Q: The target is dihydrofolate reductase from Micrococcaceae: MSIKLVVAHDNERGIGRAGQLPWRLPGEMAKLSAATRRTADPSKRNALVMGRLTYESFPASRRPLAGRLNVVVTSRPIPDAEVQTAATLEAAVAEAVGAADVEDVFIFGGARIYKEALDDLIPDELLVSVVDGVFQCDTFLSHLPASYILEKSTEETYEGTRVVHERYRLRR

The starting minibinder is: MSEKWKELKEEVEKYLKFVEEELKVAGYAAEVYRKEIKEAREILEMIERGDYEGAEKKYMLLMKYNI

A: Every structure and binding outcome here is computed rather than measured.

Q: What happens when the binder takes Y28F and Y33W?

A: Predicted binding is weaker. In the starting design, loop residue Tyr28 lies against the target's Lys44 and Arg45 and forms a backbone hydrogen bond with Pro42, while Tyr33, in helix 2, rests on target Arg37. Both replacements are aromatic, yet the variant cannot be placed reliably. The missing hydroxyl at 28 or the larger ring at 33 could be responsible. The starting design stays.

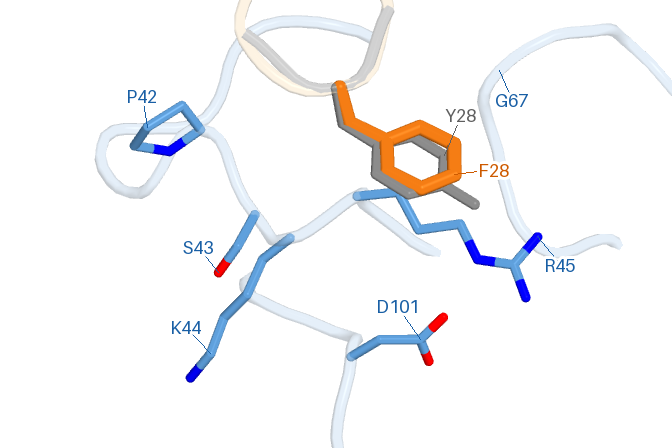
Y28F near target Pro42, Lys44 and Arg45, with the old side chain gray, the new one orange and target residues blue. Here and below, any dashes link polar atoms that lie close in one sampled model; the text counts only contacts that most of the models share.

Q: How about K64S with I67P?

A: This pair is predicted to improve binding, and it becomes the best design so far. At binder position 64, in helix 3, lysine and serine alike only graze target Arg24. At the binder's tip, Pro67 keeps isoleucine's contacts with the target's Met29, Phe58 and Phe108 and its backbone hydrogen bond to Arg68, but loses the Leu65 contact and the bonds to Ser33 and Arg37. Those losses do not explain a gain. Proline may stiffen the tail, or removing lysine may ease repulsion near Arg24.

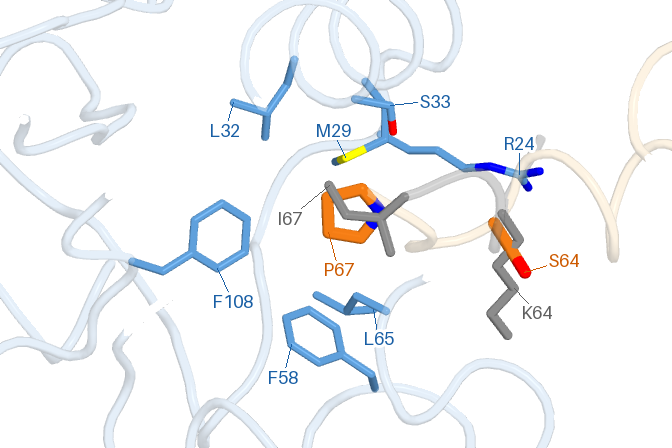
I67P and K64S with target Arg24, Met29, Phe58 and Phe108.

Q: With those carried forward, what do Y59F and L61I do?

A: Computed binding goes down sharply, leaving no dependable pose. Both sit in the binder's helix 3, where Tyr59 has no consistent target contact and Leu61 hydrogen-bonds through its backbone to target Arg62. Isoleucine branches close to the backbone and might disturb that geometry, though the lost tyrosine hydroxyl could also matter.

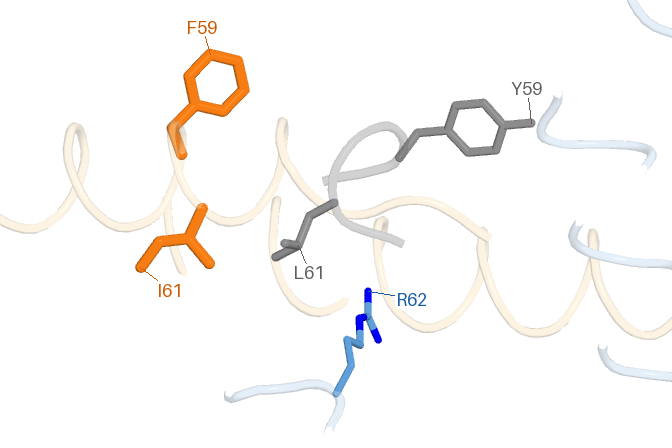
L61I and Y59F laid onto the earlier design's pose, with target Arg62.

Q: And M60I with Y65F, in the same helix?

A: They are predicted to impair binding. The binder's Met60 reaches target Arg24, which the shorter isoleucine does not steadily do. Binder Tyr65 touches the target's Leu21 and Phe58, and phenylalanine adds Met29 and Pro59. Elsewhere, however, binder Phe18 loses target Ala34, Glu36 loses its salt bridge to target Arg37, and Pro67 loses target Leu32. The local gain seems to come with a poorer overall fit.

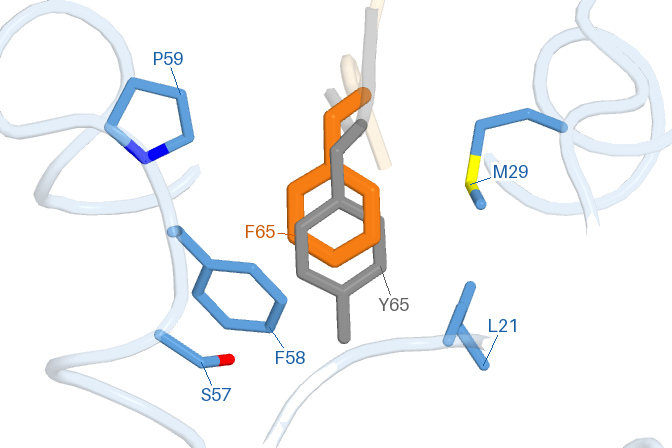
Y65F with target Leu21, Met29, Phe58 and Pro59.

Q: What follows from Y33D and E36R?

A: Predicted binding is much weaker, and the binder's position becomes uncertain. These helix 2 residues both engage target Arg37, Tyr33 by lying against it and Glu36 through a salt bridge. Aspartate offers a negative charge but no broad ring, and arginine at 36 would put like charges together.

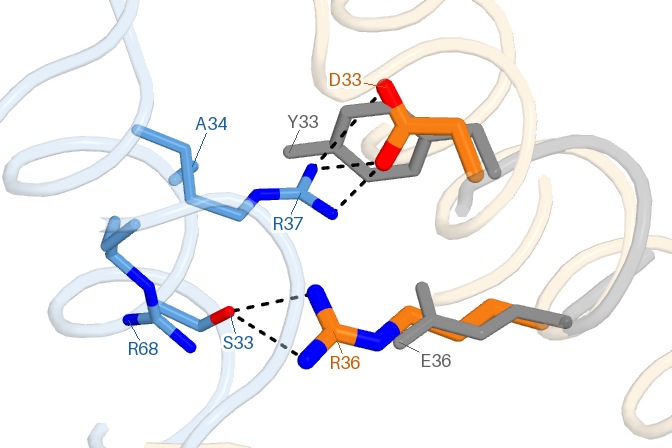
E36R and Y33D near target Ser33, Ala34, Arg37 and Arg68.

Q: How does the binder fare with G27L and Y65L?

A: Computed binding falls a long way, with no trustworthy placement. Binder Gly27 only brushes target Pro42, but glycine allows loop shapes that leucine may resist. Leucine at 65 also removes the flat ring that meets the target's Leu21 and Phe58.

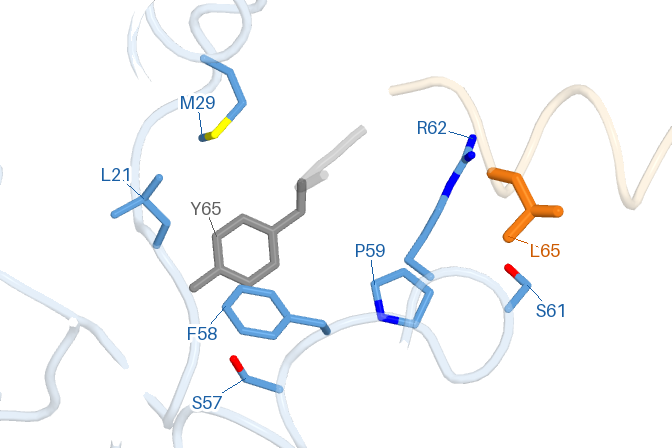
Y65L laid onto the earlier design's pose, near target Leu21 and Phe58.

Q: What about M60K and N66Q?

A: These are predicted to impair binding severely, and no clear pose emerges. Lysine would bring a positive charge to where Met60 meets target Arg24. In the binder's tail, Asn66 rests against target Arg62 and makes a backbone hydrogen bond to Ser33. Glutamine keeps the amide, but its extra length may fit poorly.

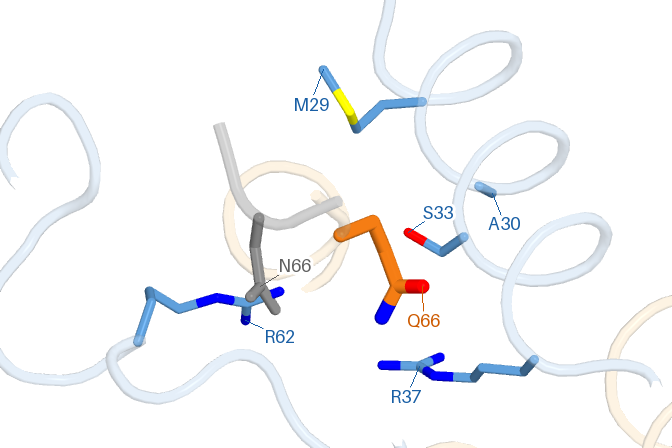
N66Q near target Ser33, Arg37 and Arg62.

Q: Suppose F18V is paired with Y33D?

A: Predicted binding is far weaker, without a reliable pose. Phe18, in the binder's helix 1, covers Ala30, Lys31 and Ala34 on a target helix. Alanines leave room for a large ring, and valine probably cannot span that surface. Aspartate again removes the ring beside target Arg37, so the two effects cannot be separated.

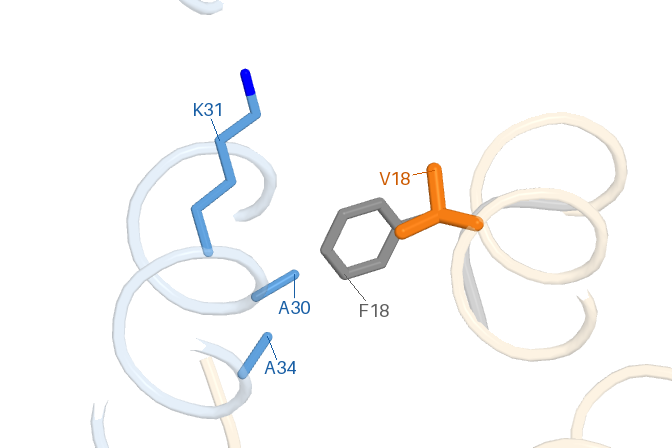
F18V laid onto the earlier design's pose, with target Ala30, Lys31 and Ala34.

Q: What comes of Y28L and M60A?

A: Computed binding drops steeply, and the arrangement of the complex is left in doubt. Leucine could in principle keep the backbone bond to target Pro42, but it offers less flat surface than tyrosine to the long side chains of Lys44 and Arg45. Alanine at binder position 60 is probably too short to reach target Arg24.

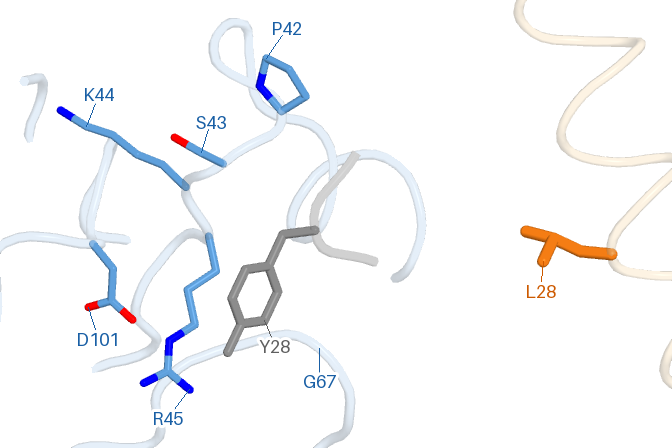
Y28L laid onto the earlier design's pose, near target Pro42, Lys44 and Arg45.

Q: And if the mutations are Y15N and L62R?

A: They are predicted to impair binding greatly, with no convincing pose. Tyr15, in binder helix 1, covers target Ala30, a nonpolar spot less suited to small, polar asparagine. Binder Leu62, in helix 3, only skims the target's Arg62, but an arginine there could repel it.

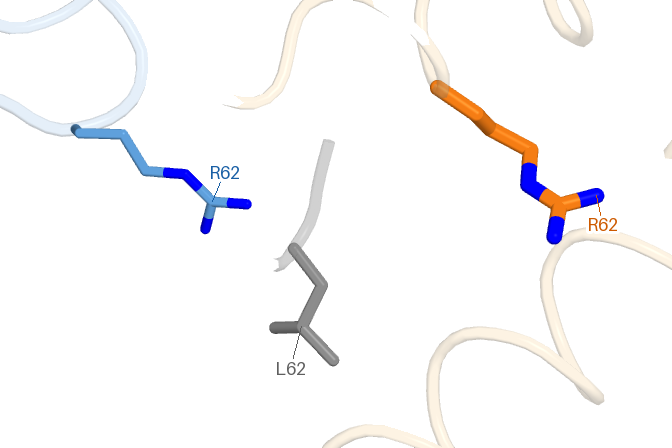
L62R laid onto the earlier design's pose, beside target Arg62.

Q: What is the effect of E36D with M63L?

A: Predicted binding is considerably weaker, and the binder finds no settled position. Aspartate keeps Glu36's charge but may fall short of target Arg37. Leucine keeps the nonpolar character of Met63, which sits against target Pro26 from helix 3, but changes its shape. Similar chemistry apparently does not guarantee a similar fit.

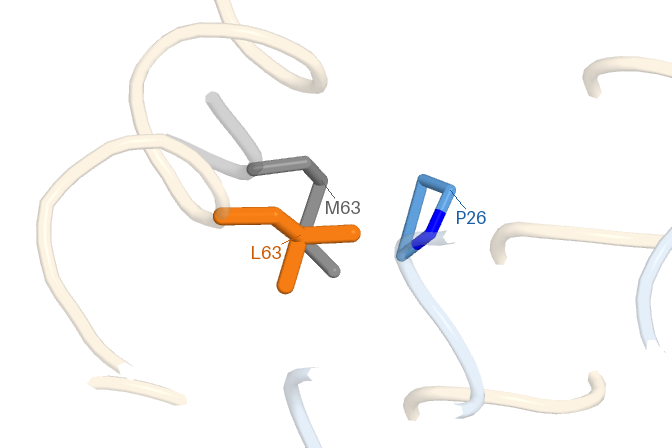
M63L beside target Pro26.

Q: How do F18V and Y28H turn out?

A: Computed binding goes down heavily, and the pose is uncertain. Valine again shrinks the binder's cover over target Ala30, Lys31 and Ala34. Histidine keeps a ring beside target Lys44 and Arg45, but a smaller, more polar one. Either could account for the drop.

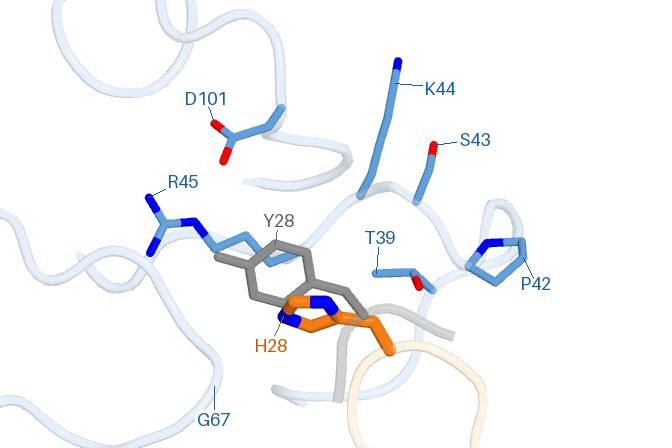
Y28H near target Pro42, Ser43, Lys44 and Arg45.

Q: What about E22R together with G27Y?

A: The pair is predicted to impair binding markedly, leaving no firm placement. Glu22, in binder helix 1, touches target Ala34 and forms a salt bridge with Arg38, an attraction that arginine would turn into repulsion. Tyrosine at 27, like leucine earlier, may crowd or strain the loop beside target Pro42.

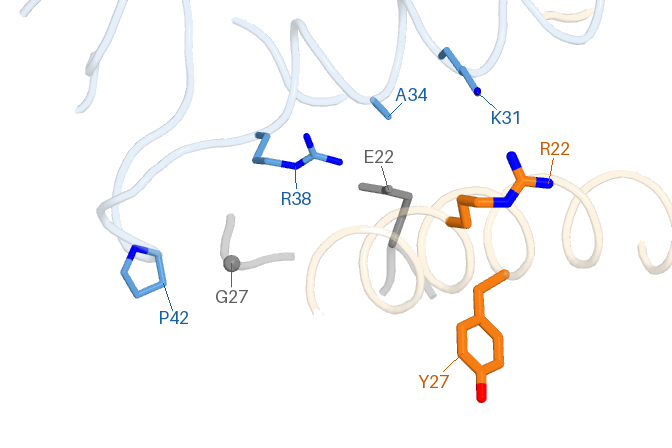
E22R and G27Y laid onto the earlier design's pose, with target Ala34, Arg38 and Pro42.

Q: What happens with E36R and P67F?

A: Predicted binding is much weaker, with no credible pose. Phenylalanine is nonpolar like the target's Met29, Leu32, Phe58 and Phe108 around Pro67, but may be too bulky there. Since the charge reversal facing target Arg37 comes with it, that remains a guess.

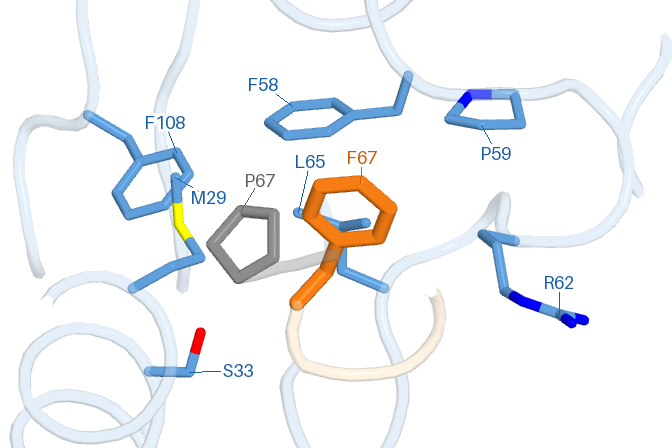
P67F among target Met29, Phe58, Leu65 and Phe108.

Q: And with L61N and M63K?

A: Computed binding falls sharply, and the binder cannot be positioned with confidence. Asparagine favors helices less than leucine does, which could unsettle the backbone bond to target Arg62. Lysine puts a charge where Met63 meets the nonpolar ring of target Pro26.

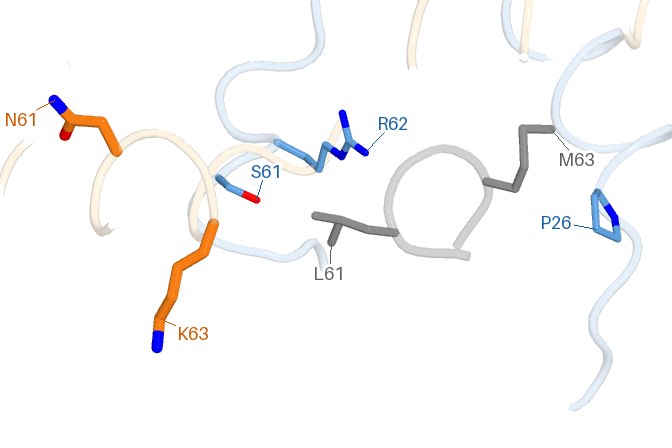
M63K and L61N laid onto the earlier design's pose, with target Pro26, Ser61 and Arg62.

Q: Where do F18L and M60K lead?

A: To far weaker predicted binding and an unresolved pose. Leucine is larger than the valine tried at 18, but still lacks the flat face that phenylalanine lays over target Ala30, Lys31 and Ala34. Lysine at 60 may again be repelled by target Arg24.

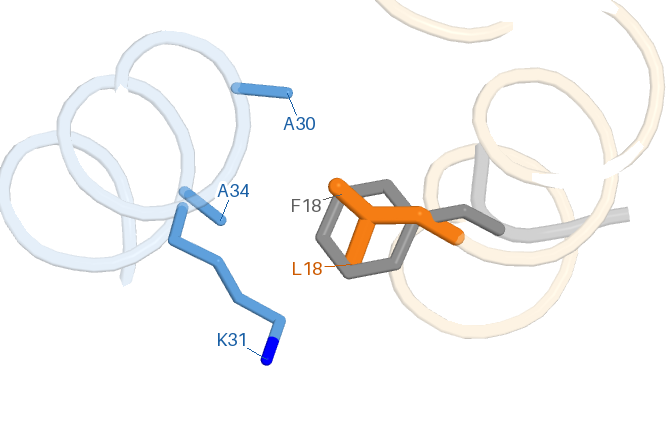
F18L with target Ala30, Lys31 and Ala34.

Q: What do V32I and Y33Q do?

A: They are predicted to impair binding substantially, with no dependable pose. Val32, in binder helix 2, touches target Ala66, and isoleucine may overfill that space. Glutamine could hydrogen-bond to target Arg37 but lacks tyrosine's ring. Tyrosine may suit this spot in both size and flatness, though it is never replaced alone.

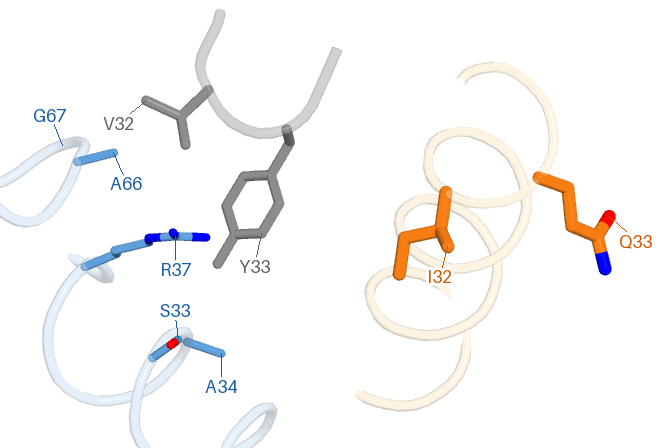
V32I and Y33Q laid onto the earlier design's pose, near target Arg37 and Ala66.

Q: How about M63V with S64E?

A: Computed binding goes up greatly, making this the best design so far. Val63 keeps the contact with target Pro26. Where serine hardly reached target Arg24, Glu64 forms a salt bridge with it and lies against both Arg24 and Pro26. Meanwhile binder Met60 loses target Arg24, and Pro67 loses target Leu32. The new charge pair is a plausible contributor, but compact valine may also let the helix sit better.

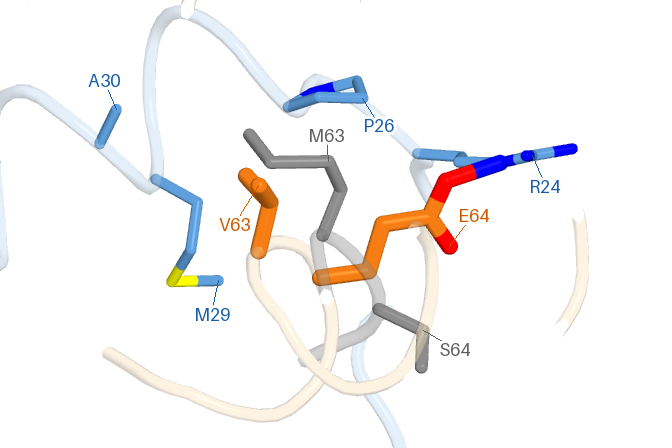
S64E and M63V with target Arg24 and Pro26.

Q: Building on that design, what do A29N and E64A do?

A: Predicted binding is stronger, and both mutations are kept. In the binder's loop, Ala29 simply touches target Arg37, whereas Asn29 contacts both Arg37 and Gly67 and hydrogen-bonds to their backbones, a task well suited to an amide. Neighboring Tyr28 gains target Ser43. Ala64 gives up the salt bridge but stays against target Pro26 and makes a backbone hydrogen bond to Arg24. The salt bridge is thus dispensable in this combination, though the round cannot show whether alanine helps or asparagine makes up for it.

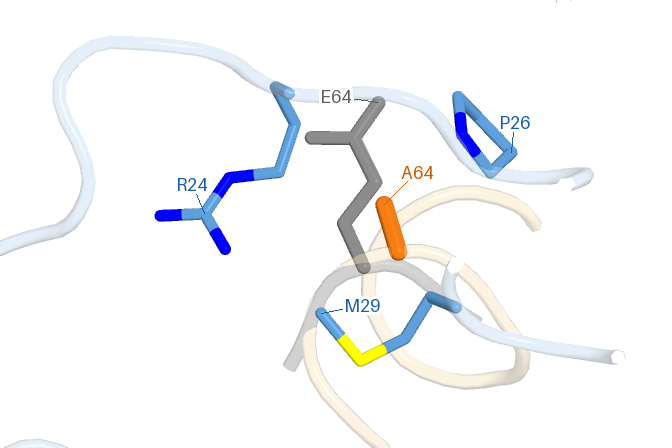
E64A with target Arg24, Pro26 and Met29.

Q: Which design is best overall?

A: The one from that round, which differs from the start by A29N, M63V, K64A and I67P. Its predicted binding is far stronger than the starting design's, and its interface is modelled with confidence.

Its sequence is: MSEKWKELKEEVEKYLKFVEEELKVAGYNAEVYRKEIKEAREILEMIERGDYEGAEKKYMLLVAYNP

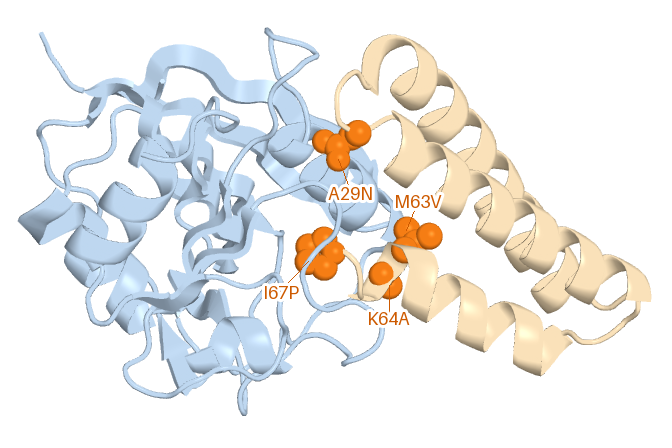
The whole final complex, with the target pale blue, the binder pale orange and side chains that differ from the start as orange spheres.

Q: What does this target want from a binder?

A: Mutations always come in pairs, so single-position preferences are inferences. The predictions favor aromatic rings at binder positions 15 and 18 over the target helix around Ala30, and tyrosines at 28, against the Pro42 to Arg45 loop, and at 33, against Arg37. Glutamates at binder positions 22, 36 and 39 pair with the target's Arg38, Arg37 and Arg62, respectively. In the first binder loop, the predictions favor glycine at 27 and asparagine at 29 to bond with the target's backbone, followed in helix 2 by valine at 32 against target Ala66.

Toward the binder's end, they favor compact Val63 and Ala64 beside target Pro26, with Tyr59 also touching it. Binder Leu61, Tyr65 and Asn66 line the target's Pro59 and Arg62 region, and Pro67 nestles among the target's Met29, Phe58, Leu65 and Phe108.

The predictions argue against placing positive charges near the target's arginines, shrinking the aromatic contacts or adding bulk at binder position 27. Even conservative swaps deserve caution, since several appear in variants with much weaker predicted binding.